Interviewer: The target is a (2Fe-2S) ferredoxin domain-containing protein from Oscillatoriales.

Target sequence: MTSDSEHQILICQNRTCRQQGSAQVLANGLANFKALSISDWTIRGTGCLGHCGSGPMILILPEEICCDRVQPEDISSLIQLVLLAKNKL

Starting minibinder: SSSKVDAKKFMKRLDKQLMDHFENKIKKFKGKSISAKTLKKVYKTIKMFNDFAKEMIEENGGELSEKEQKEMKDEKDDAKDAIDDVIDEQQ

Computed backbone of the complex, before any changes:
Amino acid sequence: MTSDSEHQILICQNRTCRQQGSAQVLANGLANFKALSISDWTIRGTGCLGHCGSGPMILILPEEICCDRVQPEDISSLIQLVLLAKNKL
Amino acid sequence: SSSKVDAKKFMKRLDKQLMDHFENKIKKFKGKSISAKTLKKVYKTIKMFNDFAKEMIEENGGELSEKEQKEMKDEKDDAKDAIDDVIDEQQ
């Protein structure tokens, strides 16, 4: 259970978001994050984030940044923003 | 001579100020979403500041004169204003 780190990127896997490509968003995010070898962050799938009609939806914690229309090609830029915010890069 | 500062520490302080500004701006969007397009523009703005600062440090050997400190601070303030514009215009 204690893998619930302070820093998380939650990627909506609700049916609506998955139909818009969020499964590929999650796959790309996991691959990107593993390549960076950062172990104190979590990228995972989650249920509905409240705006699935505007998906794919992502929530960035602890900042509580709710981001919509995230395409598979967008996720690497968003990961970089999070890492810049925490001076990890 | 005594007016010079550690360049990496100075950059880190300005970077934190910029990120704190962004985070405070985002708090007013609680319960709302920001498009990936908008957030990528914010990322590009922050990256442009970081690239500018890193280049300045590389050119000056790890310390910043008062003039270089002002230049980096001005660039940070420009980035801050650009972030405001991008976020405010998503409406």
């Amino acid at each position: 259970m204690t893998s619930d780190s302070e820093h998380q990127i939650l990627i909506c896997q609700n049916r609506t978001c998955r139909q818009q490509g969020s499964a590929q968003v999650l796959a790309n995010g996991l691959a990107n994050f593993k390549a960076l070898s950062i172990s104190d962050w979590t990228i995972r799938g989650t249920g509905c984030l409240g705006h699935c009609g505007s998906g794919p939806m992502i929530l960035i914690l602890p900042e509580e940044i709710c981001c919509d229309r995230v395409q598979p090609e967008d996720i690497s830029s968003l990961i970089q923003l999070v890492l810049l915010a925490k001076n990890k890069l | 001579s005594s007016s010079k500062v550690d360049a990496k520490k100075f950059m880190k302080r300005l970077d934190k100020q910029l990120m704190d500004h962004f985070e405070n701006k985002i708090k007013k969007f609680k319960g709302k979403s920001i498009s990936a397009k908008t957030l990528k523009k914010v990322y590009k703005t922050i990256k442009m500041f970081n690239d500018f600062a890193k280049e300045m440090i590389e050119e000056n050997g790890g310390e910043l004169s008062e003039k270089e400190q002002k230049e980096m601070k001005d660039e940070k303030d420009d980035a801050k204003d650009a972030i405001d514009d991008v976020i405010d215009e998503q409406q």

Designer: All structures and binding effects here are computed predictions, not measurements.

Interviewer: The binder's loop residue Ile34 forms backbone hydrogen bonds with target Cys66 and Asp68. In helix 2, Leu39 packs against target Cys67, Leu78 and Leu81, and Tyr43 against Ser77, Gln80, Leu81 and Leu84. Should I34T, L39D and Y43F go into affinity maturation?

Designer: No, they severely undermine predicted binding, and no reliable pose emerges. Burying aspartate's charge among hydrophobic residues is a plausible cause, though the swaps aren't separated. The starting design remains our template.

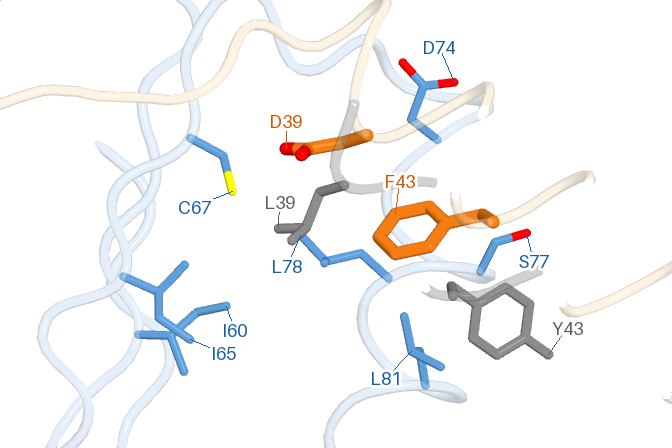
Y43F and L39D near target Cys67, Leu78 and Leu81, with old side chains gray, new ones orange and target residues blue. Throughout, dashed lines are the polar contacts of just the one model drawn; the description keeps to bonds found in a majority of the models.

Interviewer: Binder Phe22, in helix 1, contacts target Ile65 and Leu81. In the loop, Lys32 grazes target Cys66, while Ser33 rests against it and hydrogen-bonds to Asp68. Would F22L, K32L and S33N be a step backward?

Designer: Yes, predicted binding worsens. Leu22 only brushes target Leu81, and Asn33 touches His51 and Asp68 without the hydrogen bond. Either loss could matter.

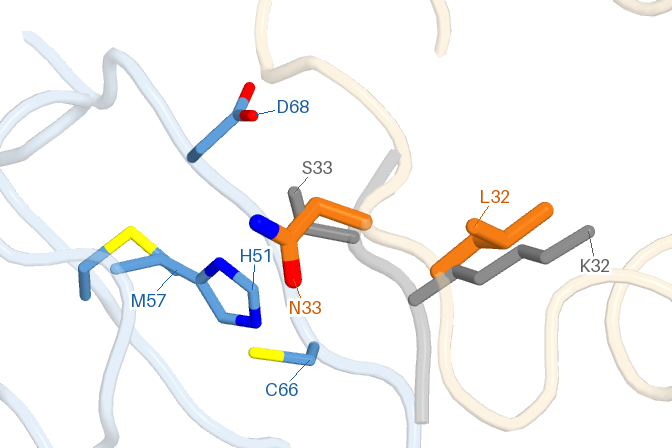
S33N and K32L near target His51, Cys66 and Asp68.

Interviewer: Are F22H, I34K and S35T likely to hurt? They replace the binder's hydrophobic Phe22, backbone-paired Ile34, and Ser35, which skims target Cys67 and Asp68.

Designer: Yes, badly, with no dependable pose predicted. Putting polar side chains in place of two hydrophobic ones may unsettle both helix and loop.

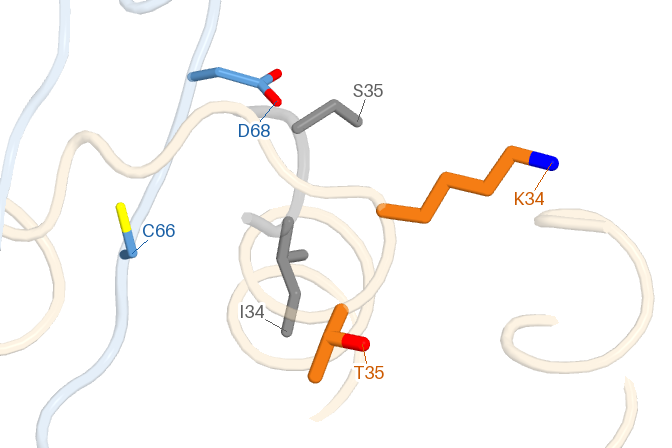
I34K and S35T, laid onto the template's pose, beside target Cys66 and Asp68.

Interviewer: Binder Asp15, in helix 1, grazes target Leu84 and Asn87. Ser35 makes its light loop contacts, and Lys44 has no steady partner. Do D15H, S35A and K44N give the target a stronger partner?

Designer: Yes, a stronger one is predicted, and it becomes the template. The contacts hardly change, so they don't explain the gain.

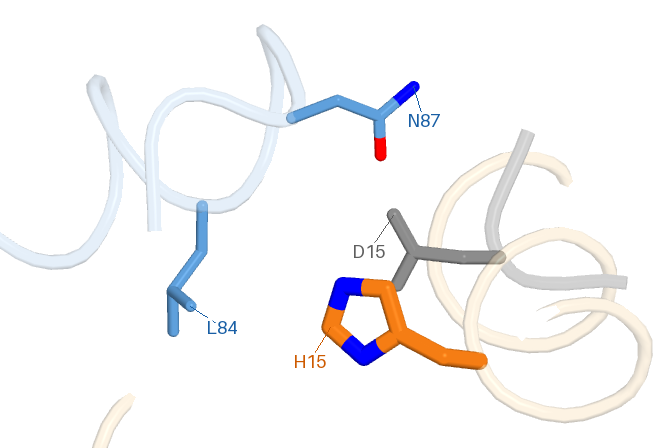
D15H beside target Leu84 and Asn87.

Interviewer: In binder helix 2, Ile46 brushes target Leu81 and Leu84, and Asn50 brushes Leu84. Ile87, in helix 3, makes no lasting contact. Is the I46V, N50L, I87L mutant stronger or weaker than the template?

Designer: Stronger, by prediction, so all three carry forward. Binder Val46 and Leu50 now pack against target Leu84, and binder Val42 settles against Leu81. Fuller hydrophobic cover of those leucines probably helps.

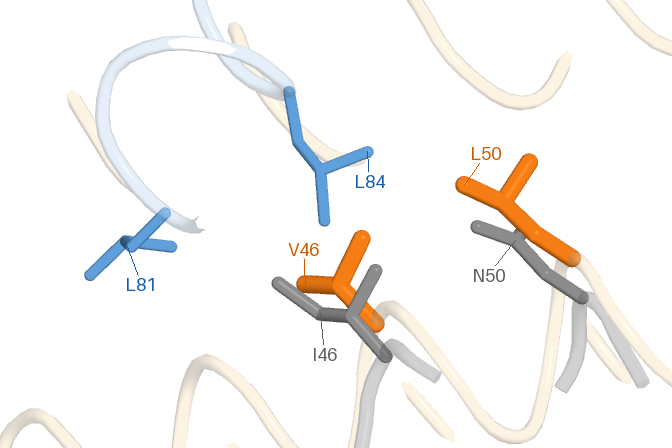
I46V and N50L beside target Leu81 and Leu84.

Interviewer: Binder His15 now rests on target Leu84, and Ser33 bonds to Asp68. Ala36, in helix 2, pairs its backbone with target Asp68 and touches Val70 and Asp74. Should H15Y, S33I and A36I enter maturation?

Designer: No, predicted binding falls sharply, without a trustworthy pose. Isoleucine can't supply serine's side-chain hydrogen bond, and may crowd alanine's niche.

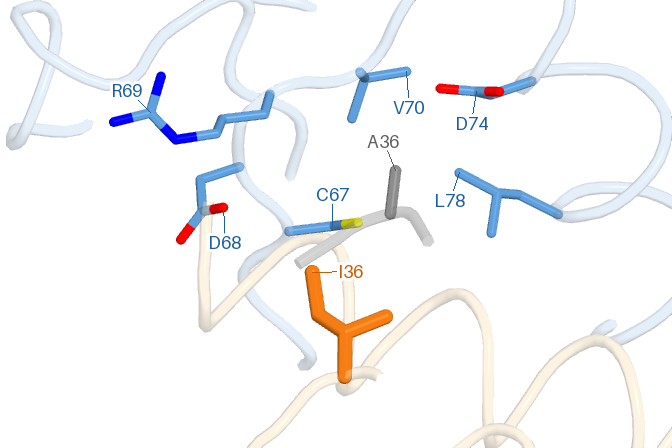
A36I, laid onto the template's pose, near target Asp68, Val70 and Asp74.

Interviewer: Binder Met19, in helix 1, lies against target Leu84 and Ala85, Ala35 skims Cys67 and Asp68, and Tyr43 spans the target helix. Would M19A, A35D and Y43Q set us back?

Designer: Yes, a long way in the predictions, and no convincing pose remains. Two large packing surfaces shrink, and the new aspartate might repel target Asp68.

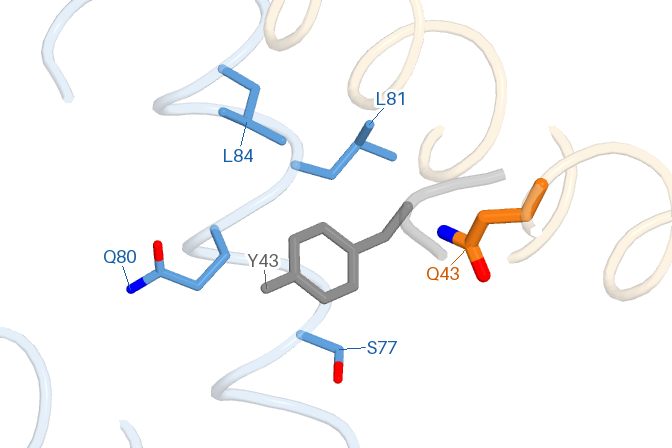
Y43Q, laid onto the template's pose, near target Ser77, Gln80, Leu81 and Leu84.

Interviewer: In binder helix 1, Met11 has no steady contact and Glu23 just reaches target Ala85. Leu39 sits among target Cys67, Leu78 and Leu81. Are M11L, E23L and L39M likely to hurt?

Designer: No, they're predicted to help, making this the new template. Leu23 packs against target Ala85, and Met39 keeps leucine's partners. Removing a negative charge near target Glu63 may contribute, but no swap earns the credit alone.

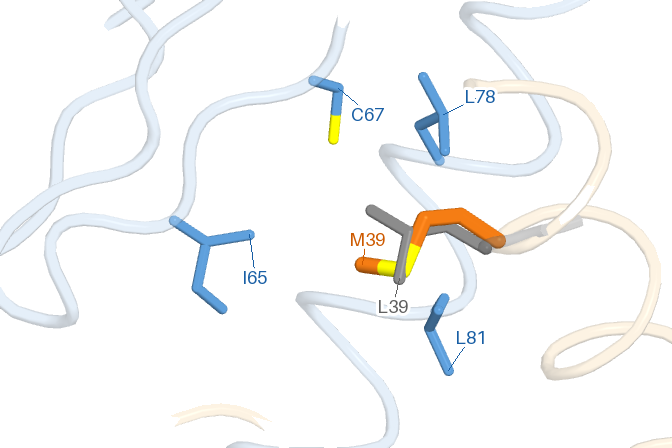
L39M among target Ile65, Cys67, Leu78 and Leu81.

Interviewer: Binder His15 now hydrogen-bonds to target Leu84's backbone and touches Leu89. Ile26, in helix 1, contacts target Ile65, and Ile34 pairs with Cys66 and Asp68. Do H15I, I26Y and I34N make a stronger partner?

Designer: No, a much weaker one is predicted. Ile15 loses the hydrogen bond, while Tyr26 keeps its contact. Asn34 bonds to target Asp68 and Arg69 but lets go of Cys66, and binder Ser33 and Ala36 lose packing, suggesting the loop has shifted.

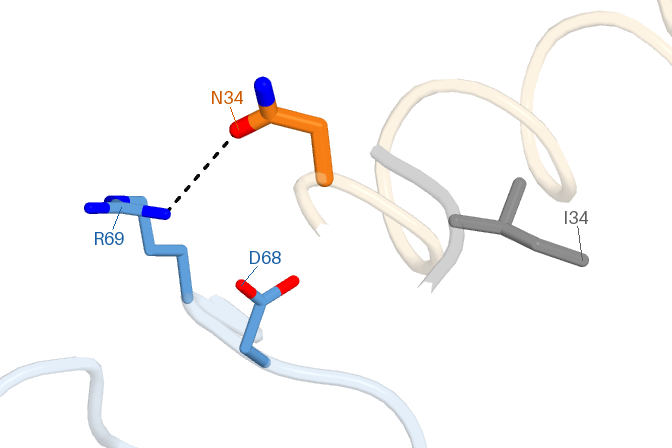
I34N beside target Asp68 and Arg69, with the old binder laid onto the new pose.

Interviewer: Binder Phe22 packs against target Leu81, Ser33 bonds to Asp68, and Met39 contacts Cys67 and both nearby leucines. Is the F22V, S33M, M39T mutant stronger or weaker?

Designer: Far weaker by prediction, with no reliable pose. Valine and threonine are probably too short to cover target Leu81, and methionine lacks serine's hydroxyl.

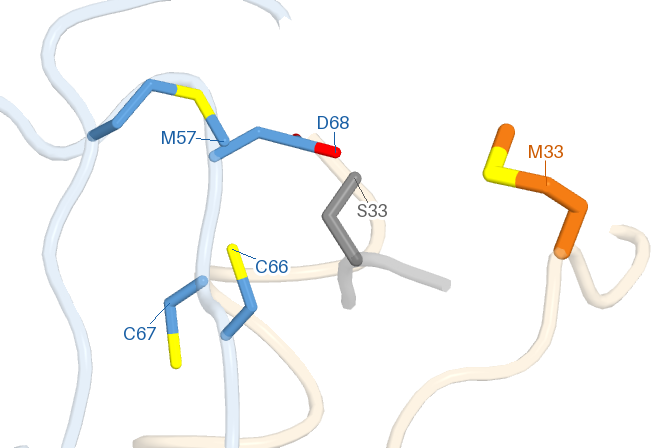
S33M, laid onto the template's pose, near target Met57, Cys66 and Asp68.

Interviewer: Binder Leu23 touches target Ala85, and Val46 now only grazes Leu84. Lys40, in helix 2, packs against target Asp74 and Ser77, forming a salt bridge with the aspartate. Should L23Y, K40R and V46F go into maturation?

Designer: No, they seem to undermine predicted binding. Tyr23 adds contact with target Glu63, and Phe46 packs against Leu81 and Leu84. Arg40 keeps the salt bridge but loses lysine's packing, which may outweigh those additions.

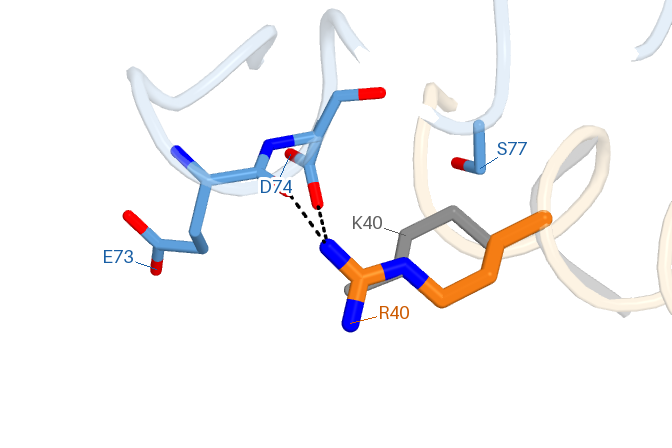
K40R near target Glu73, Asp74 and Ser77.

Interviewer: Binder His15 bonds to target Leu84, while Ser33 and Ile34 hold Cys66 and Asp68. Would H15K, S33K and I34F be a step backward?

Designer: Yes, a large one in the predictions, leaving no credible pose. Lysine might seem to suit target Asp68, but the added bulk may disrupt the close backbone pairing.

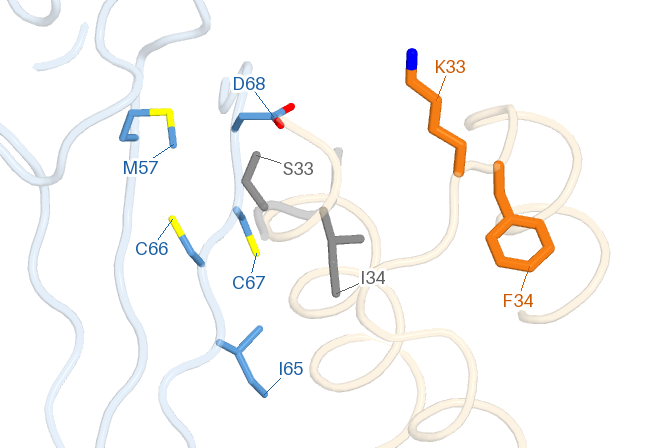
S33K and I34F, laid onto the template's pose, near target Cys66 and Asp68.

Interviewer: Binder Ile34 and Ala36 both pair with target Asp68, and Tyr43 covers Leu81 and Leu84. Are I34V, A36S and Y43R likely to hurt?

Designer: Yes, predicted binding suffers heavily, and the pose is uncertain. Replacing an aromatic ring with a charge beside leucines looks most disruptive, though the two modest swaps can't be cleared.

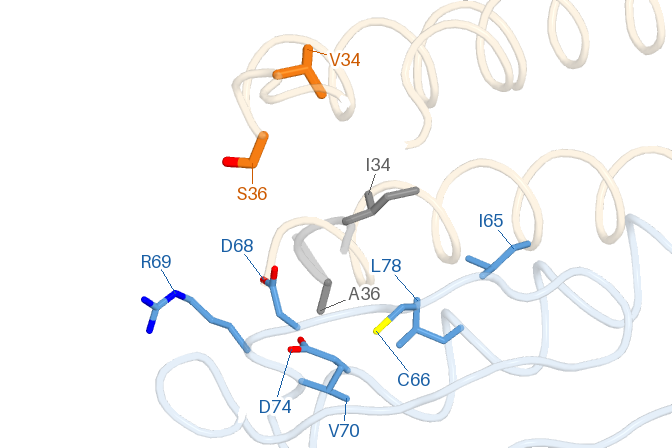
A36S and I34V, laid onto the template's pose, near target Cys66, Asp68 and Asp74.

Interviewer: Along binder helix 1, His15 bonds to target Leu84, Met19 contacts Leu84 and Ala85, and Phe22 contacts Leu81. Do H15N, M19F and F22L offer a stronger partner?

Designer: No, a weaker one is expected. Phe19 gains target Leu81, but Leu22 barely reaches it, and Asn15 loses the hydrogen bond. Binder Met39 also slips off Leu81, and Leu23 off Ala85, so the repacking apparently costs more than it gains.

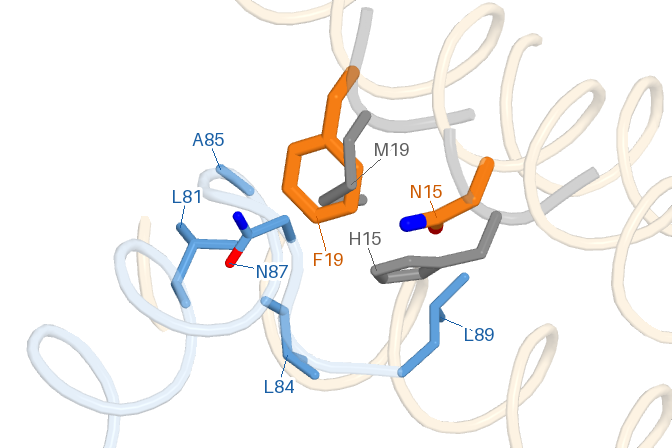
H15N and M19F near target Leu81, Leu84, Ala85 and Leu89.

Interviewer: Binder Met19 and Leu50 both touch target Leu84, and Met39 sits against Cys67, Leu78 and Leu81. Is the M19Y, M39F, L50I mutant stronger or weaker?

Designer: Much weaker, as modelled. Phe39 additionally reaches target Ile60 and Ile65, and Tyr19 hydrogen-bonds to Glu63. But Tyr19 and Ile50 both leave target Leu84, and binder Phe22 leaves Leu81. The larger rings may displace the helices from those leucines.

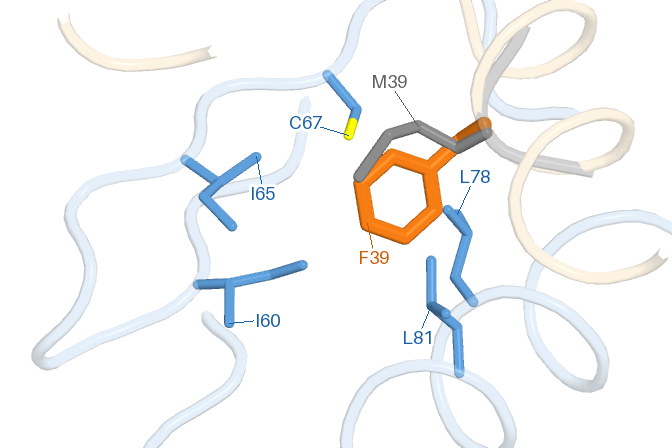
M39F among target Ile60, Ile65, Cys67, Leu78 and Leu81.

Interviewer: Binder Lys16, in helix 1, has no steady partner. Phe22 contacts target Leu81, and Ala36 nestles against Asp68, Val70 and Asp74. Should K16M, F22L and A36L enter maturation?

Designer: No, predicted binding drops steeply, with no dependable pose. The other F22L mutants keep a pose, so crowding by Leu36 is a reasonable suspect.

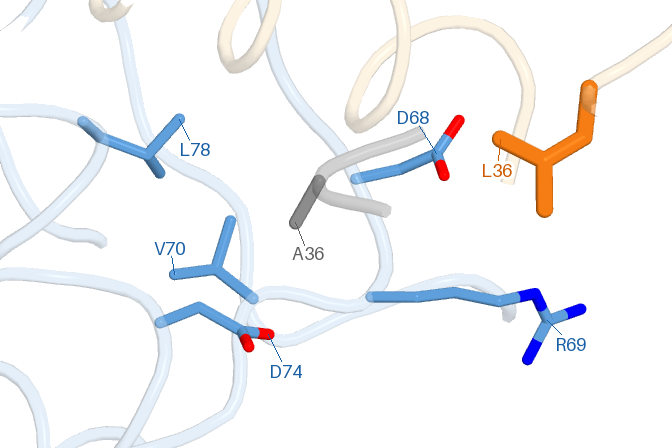
A36L, laid onto the template's pose, near target Asp68, Val70 and Asp74.

Interviewer: Which design comes out best?

Designer: The template that gained M11L, E23L and L39M, which also carries D15H, S35A, K44N, I46V, N50L and I87L. It is predicted to bind far better than the start, with a confidently modelled interface.

Final sequence: SSSKVDAKKFLKRLHKQLMDHFLNKIKKFKGKSIAAKTMKKVYNTVKMFLDFAKEMIEENGGELSEKEQKEMKDEKDDAKDAIDDVLDEQQ

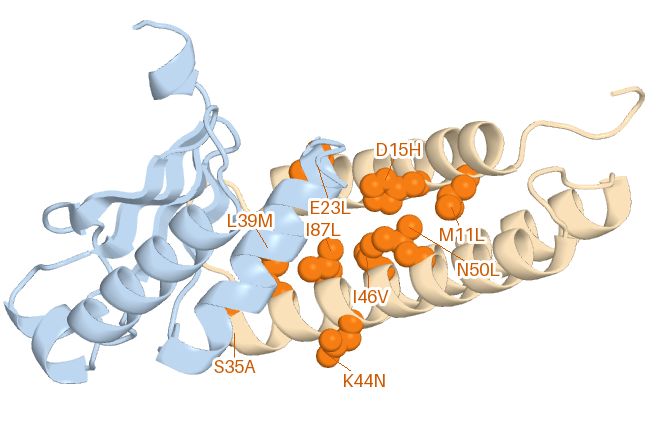
The whole final complex, target pale blue and binder pale orange, with side chains that differ from the start as orange spheres.

Interviewer: What does this target want from a binder?

Designer: The predictions favor hydrophobic cover of target Leu78, Leu81, Leu84 and Ala85, supplied by binder Met19, Phe22, Leu23, Met39, Val42, Tyr43 and Leu50, with Ile26 against target Ile65. They also favor backbone pairing at target Cys66 and Asp68, made by binder Ile34 and a small Ala36, beside Ser33's hydrogen bond. At the edges, binder His15 bonds to target Leu84's backbone, and Lys30 and Lys40 form salt bridges with target Glu64 and Asp74.

Because the swaps come in groups, individual preferences are inferences. Still, the predictions argue against bulk at binder positions 33 and 36, replacing His15, Phe22, Ile34 or Tyr43, and polar or aromatic side chains at 39. Extra contacts don't appear to pay when they cost the loop's pairing or the cover over target Leu81 and Leu84.